Q: The target is a bacterial four helix bundle family protein, with this sequence: MKDNLILDKSFNFSIRVVKLYKYLCENRKEYVLSKQLVRSGTSIGVNINEAQACQSKADFIAKMCIASKEARETKYWINLLIKTDYLDKDDKHV

The starting binder is this nanobody: AVQLQASGGGFVQPGGSLRLSCAASGFTFSSYDMNWFRQAPGKEREFVSEITRKTGRTYYADSVKGRFTISRDNSKNTVYLQMNSLRAEDTATYYCAKIDLSAGQLIIEFYWGQGTQVTVSS

Predicted starting complex, target first:
């Protein structure tokens, strides 16, 4: 776990976003906000992955900035889903 | 270890009723939402119903709404599925499941054990 930690973490995050999307569709029949969530959440990893192939520092920074914007959007959708009772607020698990 | 044992399945004619039970152990039952899923031969496992931990709010797949009723008894660590007006397409192995769900941490994990067979045929 050392050469591309950010790629591994971003891909695992994308997997979790897809799992949450499936839960919202299946268990809550929520299809509108969840599509926005899965688009923005998976775009984070896509942009980080593309940044690895950039030939210039400027291109790399641009891709990482896009990923940052998508992360903020993803947090927005999750909070909205909680506030509209499609998801429960987090509990501590023992 | 988490253990979930579904029971109460059987052979029934169309229009009939069955009540499934799921005994849970290895976790604090009252702290988790409980689910029923089913899997017919050659098909993927599909959502049937969910009951929430605190409020007892219930959710159903469209295909079973109005016919199935989920309930729970926290004193017995048991979740139930009352199945009425059964149809041939309800034939499947039924599983109860515990879900670990944290929206903020993006944790979505289902745990289930052995299922119980429900066969609806004339």
């Amino acid at each position: 776990m050392k050469d591309n930690l950010i790629l591994d973490k971003s891909f695992n995050f994308s997997i979790r976003v897809v799992k949450l999307y499936k839960y919202l569709c299946e268990n809550r029949k929520e299809y509108v906000l969840s599509k926005q969530l899965v688009r923005s959440g998976t775009s984070i990893g896509v942009n980080i992955n593309e940044a690895q192939a950039c030939q210039s520092k400027a291109d790399f920074i641009a891709k990482m900035c896009i990923a940052s914007k998508e992360a903020r959007e993803t947090k927005y959708w999750i909070n909205l889903l909680i506030k509209t009772d499609y998801l429960d607020k987090d509990d501590k698990h023992v | 270890a988490v253990q979930l044992q579904a029971s109460g399945g059987g052979f029934v004619q169309p229009g009939g009723s069955l009540r499934l039970s799921c005994a849970a152990s290895g976790f604090t039952f009252s702290s988790y939402d409980m689910n029923w899923f089913r899997q017919a031969p050659g098909k993927e496992r599909e959502f049937v119903s969910e009951i929430t931990r605190k409020t007892g709010r219930t959710y159903y797949a469209d295909s079973v709404k109005g016919r199935f009723t989920i309930s729970r008894d926290n004193s017995k660590n048991t979740v139930y599925l009352q199945m009425n007006s059964l149809r041939a397409e309800d034939t499947a192995t039924y599983y109860c499941a515990k879900i670990d769900l944290s929206a903020g941490q993006l944790i979505i994990e289902f745990y289930w054990g052995q299922g119980t067979q429900v066969t609806v045929s004339s």

A: Every structure and outcome discussed here is a computed prediction, with no measurements behind it.

Q: Is a design with leucine in place of the binder's Tyr32 worth synthesizing if my goal is tighter binding?

A: No, it is predicted to bind worse, so the starting design remains the current lead. Tyr32, in CDR1, makes no lasting contact with the target, yet the leucine version has no reliable bound pose. The contacts do not explain the loss.

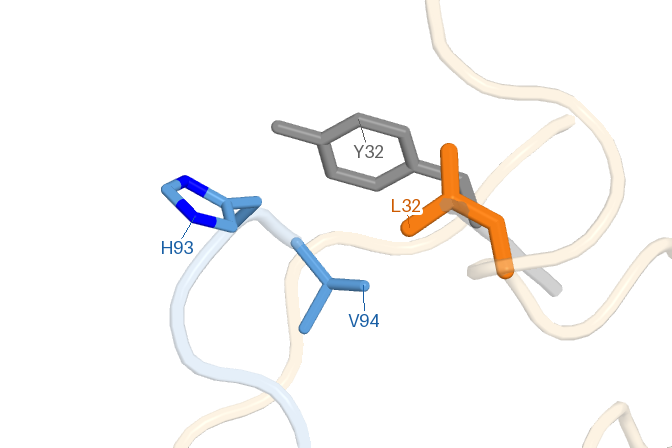
Leucine (orange) in place of the binder's Tyr32 (gray), with target residues His93 and Val94 in blue. Here and below, any dashes link polar atoms that lie close in one sampled model; some don't hold up in repeat predictions, and the text doesn't count them.

Q: Does tyrosine in place of the binder's Glu50 strengthen binding?

A: No, predicted binding gets far weaker. Glu50, in CDR2, hydrogen bonds to the target's Tyr23 and Asn27, rests against that tyrosine, and forms a salt bridge with the target's Arg28. The mutant cannot be placed with confidence, possibly because tyrosine removes the negative charge and adds a bulky ring.

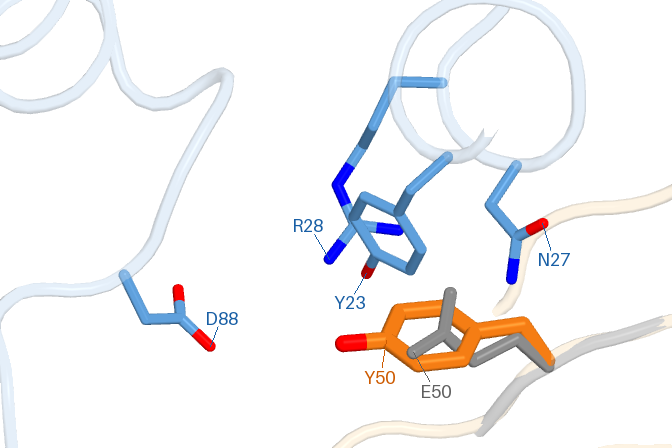
Tyrosine in place of Glu50, overlaid on the earlier pose with target Tyr23, Asn27 and Arg28.

Q: Does threonine in place of the binder's Leu106 bring stronger binding than the current lead's?

A: No, modelled binding weakens sharply. Leu106, in CDR3, nestles against the target's Phe13, Arg16, Val17 and Leu20, a largely hydrophobic stretch of helix. Threonine yields no convincing pose. Its hydroxyl may be costly to bury there, giving up water without finding a new partner.

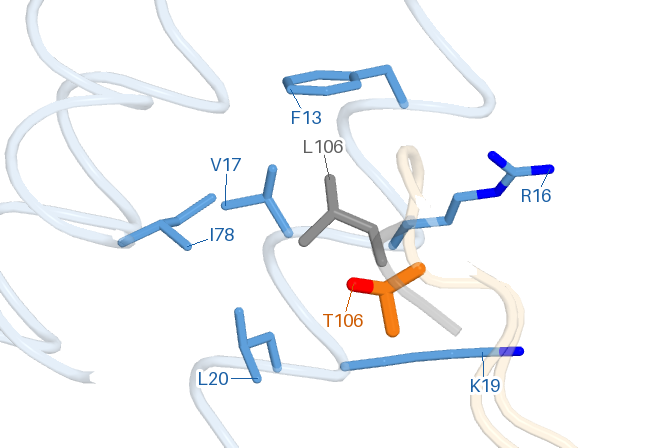
Threonine in place of Leu106, overlaid on the earlier pose with target Phe13, Arg16, Val17 and Leu20.

Q: Is isoleucine in place of the binder's Glu50 worth making?

A: No, it is expected to bind far worse, and its pose is uncertain. Isoleucine's hydrocarbon side chain can supply neither the hydrogen bonds to target Tyr23 and Asn27 nor the charge that pairs with Arg28. That suggests the trouble with tyrosine goes beyond size.

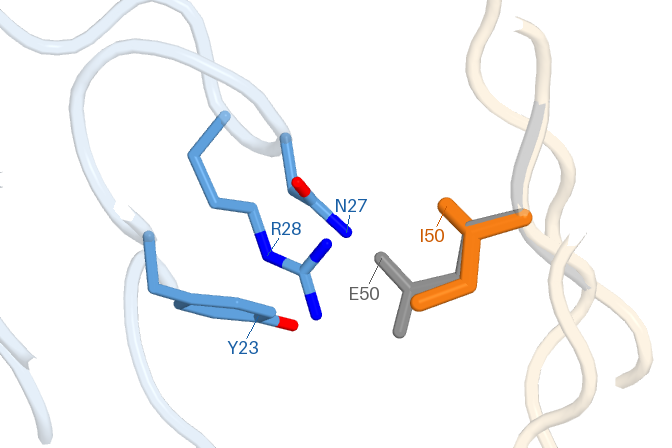
Isoleucine in place of Glu50, overlaid on the earlier pose with target Tyr23, Asn27 and Arg28.

Q: Does methionine in place of the binder's Arg57 strengthen binding?

A: No, computed binding gets much weaker. Arg57, in CDR2, only grazes the target's Asp85, and the mutant has no dependable pose. Losing a positive charge near an acidic residue might matter, but so faint a contact does not account for so large a drop.

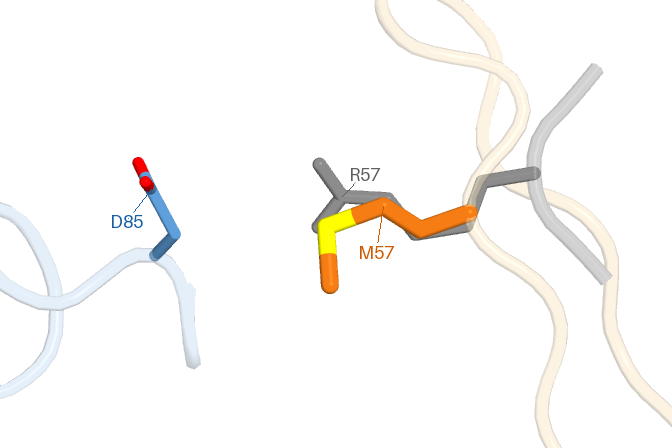
Methionine in place of Arg57, with target Asp85.

Q: Does valine in place of the binder's Ile108 bring stronger binding than the current lead's?

A: Yes, stronger binding is predicted, and this design becomes the current lead. At this CDR3 position, both residues lie against the target's Lys19 and Leu20. Valine keeps the branched, hydrophobic shape with one carbon fewer and may fit more comfortably, though the unchanged partners leave the reason open.

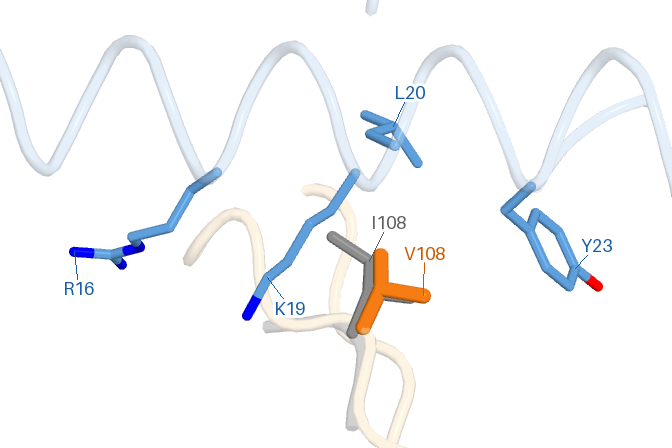
Valine in place of Ile108, with target Arg16, Lys19, Leu20 and Tyr23.

Q: Would tryptophan in place of the binder's Thr52 be worth synthesizing?

A: No, it is predicted to bind far worse than the current lead. Thr52, in CDR2, just brushes the target's Arg28, and with tryptophan no trustworthy complex emerges. A light contact need not mean spare room, and the large ring may crowd its neighbours.

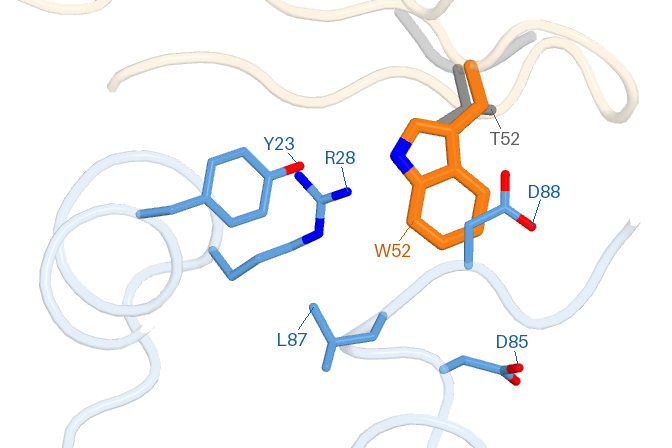
Tryptophan in place of Thr52, with target Tyr23, Arg28, Asp85, Leu87 and Asp88.

Q: Does glutamate in place of the binder's Ala103 strengthen binding?

A: No, modelled binding gets far weaker. Ala103, in CDR3, sits against the target's Ile82 and Leu87 and makes a backbone hydrogen bond to its Asp90. The mutant's placement is unresolved. A carboxylate plausibly suits neither those hydrophobic side chains nor the acidic loop beside them.

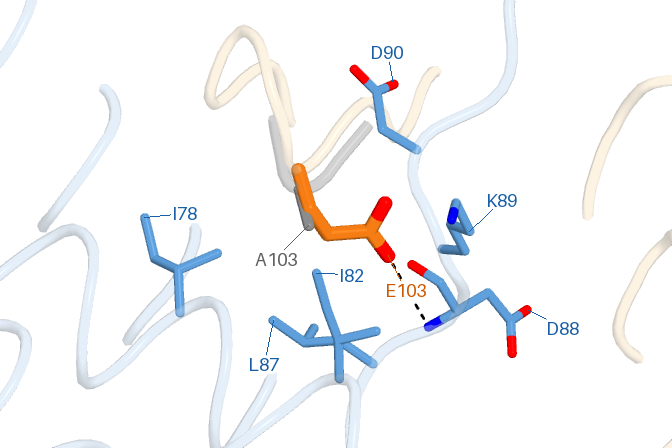
Glutamate in place of Ala103, with target Ile82, Leu87, Asp88 and Asp90.

Q: Do phenylalanine in place of Leu101, aspartate in place of Ser102 and glutamate in place of Gln105, all in the binder's CDR3, together improve on the current lead?

A: No, predicted binding weakens greatly, with no reliable pose. In the current lead, Leu101 touches target Tyr23, Ser102 hydrogen bonds to target Asp90, and Gln105 makes a backbone hydrogen bond to target Arg16. The new aspartate could repel Asp90, but this design cannot assign blame to any one mutation.

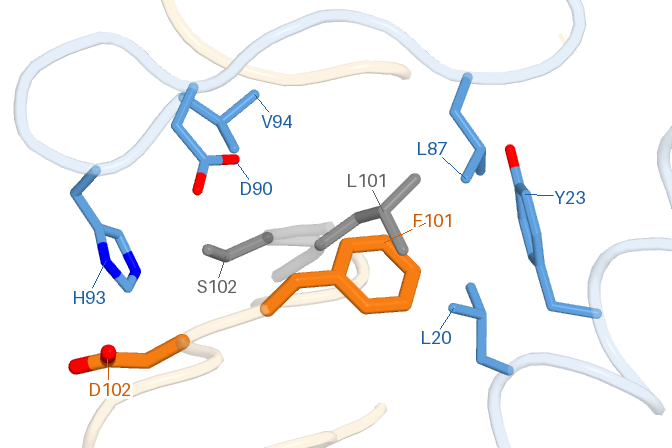
Phenylalanine in place of Leu101 and aspartate in place of Ser102, overlaid on the earlier pose with target Tyr23, Leu87 and Asp90.

Q: Is lysine in place of the binder's Ala103 worth making for tighter binding?

A: No, it is expected to bind far worse, and no clear bound arrangement appears. Although the nearby target loop is acidic, alanine's side chain meets the target's Ile82 and Leu87. Both charges fare badly, which suggests this spot needs a nonpolar residue.

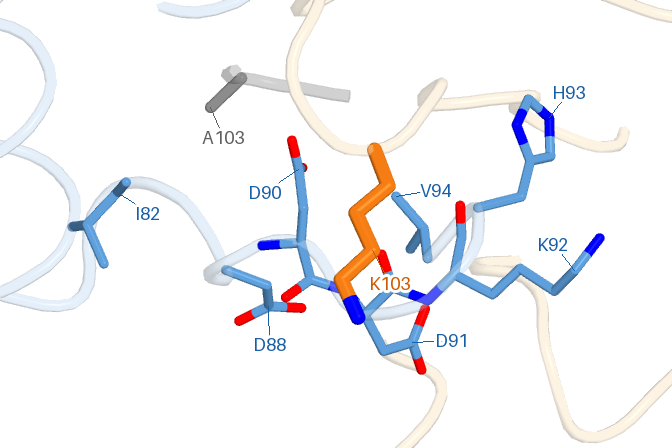
Lysine in place of Ala103, overlaid on the earlier pose with target Ile82, Asp88, Asp90 and Asp91.

Q: Does valine in place of the binder's Leu106 strengthen binding?

A: Yes, it strengthens predicted binding and joins Val108 in the current lead. Just before this mutation, Leu106 contacts the target's Phe13 and Leu20, with a backbone hydrogen bond to Arg16. Valine keeps those and also fits against the target's Arg16 and Val17. Threonine has nearly the same shape, so its poor showing probably reflects polarity, although it comes from an earlier lead.

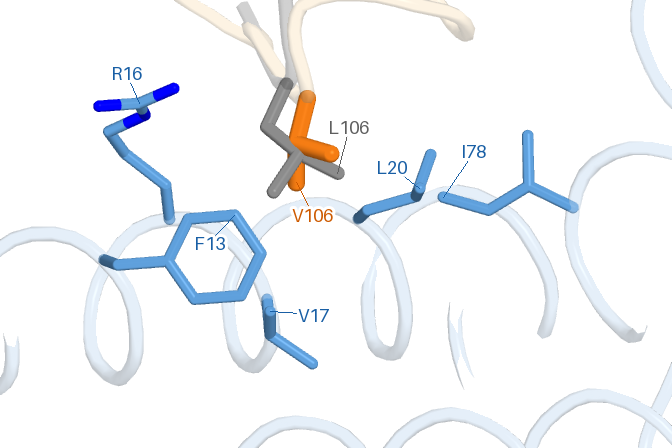
Valine in place of Leu106, with target Phe13, Arg16, Val17 and Leu20.

Q: Does valine in place of the binder's Glu50 bring stronger binding than the current lead's?

A: No, computed binding falls steeply, and the pose is in doubt. Like isoleucine, valine cannot reproduce glutamate's polar links to target Tyr23, Asn27 and Arg28, which is the likely cause.

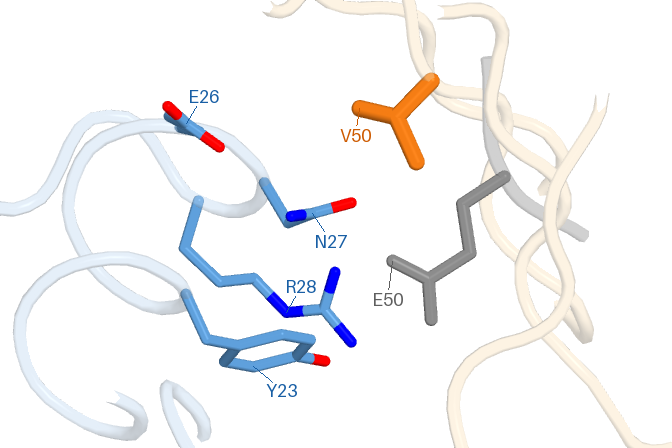
Valine in place of Glu50, with target Tyr23, Glu26, Asn27 and Arg28.

Q: Is methionine in place of the binder's Ala103 worth synthesizing?

A: Probably not; predicted binding looks about unchanged, so alanine stays. Methionine retains the contacts with target Ile82 and Leu87 and the backbone hydrogen bond to Asp90, and also reaches the target's Leu20 and Ile78. A long side chain apparently fits if it is uncharged, but extra contact does not guarantee a gain.

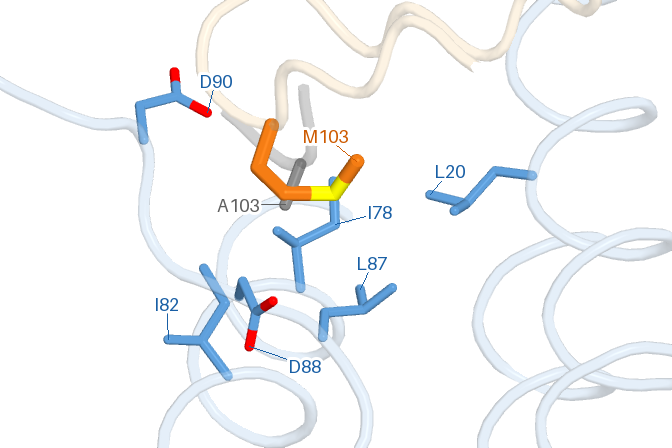
Methionine in place of Ala103, with target Leu20, Ile78, Ile82 and Leu87.

Q: Does the binder hold more strongly with leucine in place of Glu50, methionine in place of Ser102 and isoleucine in place of Val108?

A: No, modelled binding gets far weaker, without a credible pose. The design gives up the carboxylate that engages target Tyr23, Asn27 and Arg28, and the serine that bonds to target Asp90. It also undoes the favorable valine, which now lies against target Lys19, Leu20 and Tyr23. Losing Glu50 could be enough, judging by the single mutations, but the effects are not separated here.

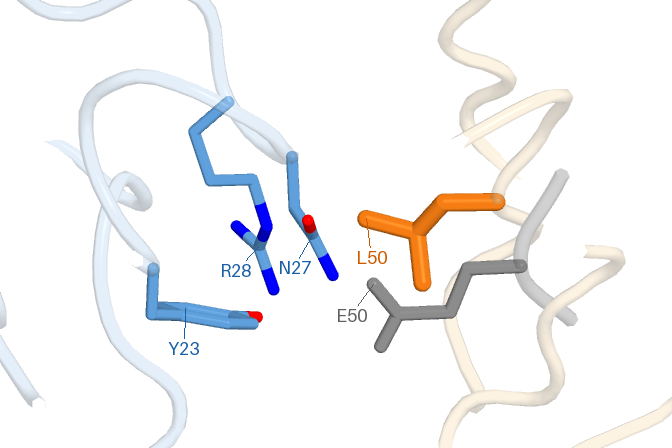
Leucine in place of Glu50, with target Tyr23, Asn27 and Arg28.

Q: Does phenylalanine in place of the binder's Leu101, by itself, bring stronger binding than the current lead's?

A: Yes, stronger binding is predicted, and the mutation is carried forward. Leucine meets the target's Tyr23, while phenylalanine extends from there to its Leu87 and Asp88. The broad ring seems to fill the space between helix and loop. The earlier loss with this mutation therefore probably stems from its companions or from the combination.

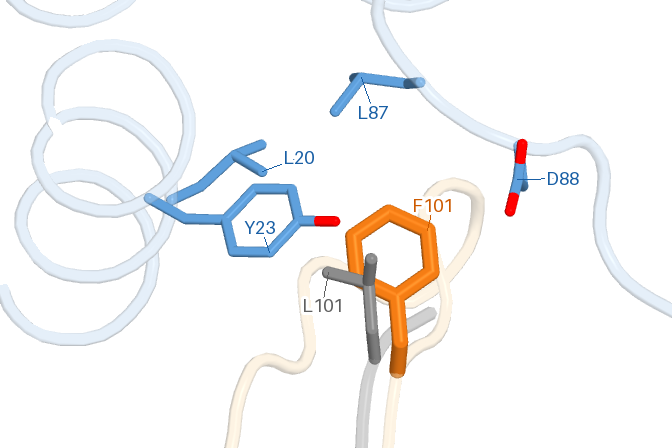
Phenylalanine in place of Leu101, with target Leu20, Tyr23, Leu87 and Asp88.

Q: Is arginine in place of the binder's Ser31 worth making?

A: Probably not; computed binding stays about the same, and serine is kept. Neither residue at this CDR1 position makes a persistent contact with the target, so the added charge appears to have no partner.

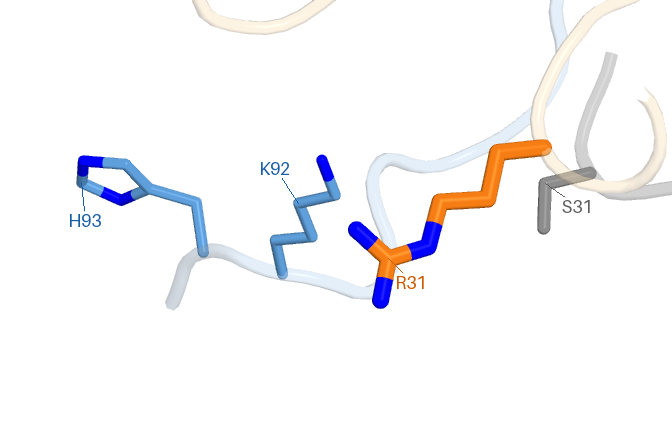
Arginine in place of Ser31, with target Lys92 and His93.

Q: Do leucine in place of Ile99, arginine in place of Gly104 and glutamate in place of Gln105, together in the binder's CDR3, strengthen binding?

A: Yes, they strengthen predicted binding, and this design becomes the current lead. Position 99 still leans on target Tyr23, and position 105 keeps its backbone hydrogen bond to target Arg16. Glycine's backbone hydrogen bond to target Asp90 is lost, with arginine only skimming that residue and target Asn79. Elsewhere, the binder's Lys54 gains contact with target Asp91. The new charges may complement the target's Arg16 and acidic loop, but the contacts give no clear explanation, and no single mutation can take the credit.

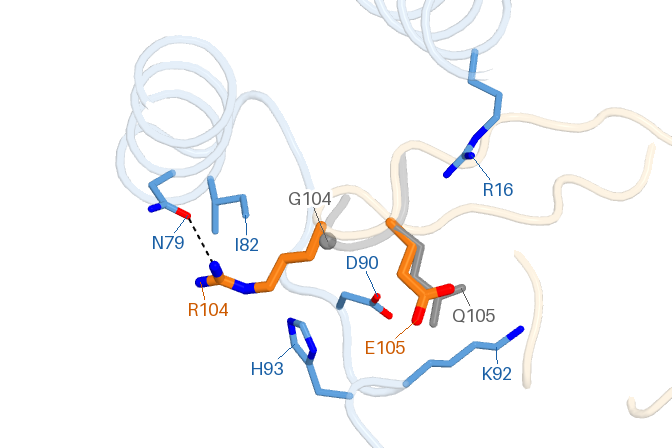
Arginine in place of Gly104 and glutamate in place of Gln105, with target Arg16, Asn79 and Asp90.

Q: Which design is best overall?

A: The one carrying Leu99, Phe101, Arg104, Glu105, Val106 and Val108. It is predicted to bind far better than the starting design, with a confidently modelled interface.

Its sequence is: AVQLQASGGGFVQPGGSLRLSCAASGFTFSSYDMNWFRQAPGKEREFVSEITRKTGRTYYADSVKGRFTISRDNSKNTVYLQMNSLRAEDTATYYCAKLDFSAREVIVEFYWGQGTQVTVSS

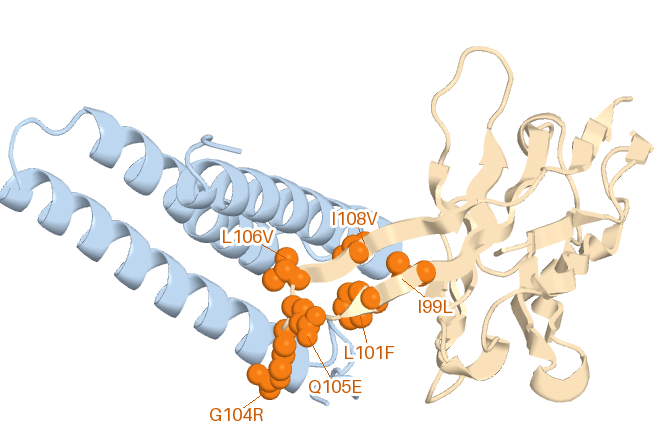
The whole final complex, with the target in pale blue, the binder in pale orange and side chains that differ from the start as orange spheres.

Q: What does this target want from a binder?

A: The predictions favor a polar anchor alongside hydrophobic CDR3 contacts. The anchor is the binder's Glu50, which engages target Tyr23, Asn27 and Arg28. In CDR3, they favor valines at 106 and 108 against the target helix running through Phe13, Leu20 and Tyr23, and phenylalanine at 101 between target Tyr23 and Leu87. Position 103 does best uncharged, as alanine or methionine, against target Ile82 and Leu87. The binder's Leu99, Arg104 and Glu105 are supported only as a set.

Around that core, the best model has the binder's Ser102 hydrogen bonded to target Asp90, Arg53 and Lys54 paired with target Asp91, Asp62 with target Lys29, and Glu109 with target Lys19, though no design isolates their contributions.

The predictions disfavor replacing the binder's Glu50, or putting a charge at 103, a polar side chain at 106 or a bulky ring at 52. They also favor keeping its Tyr32 and Arg57, even though these make little or no contact with the target.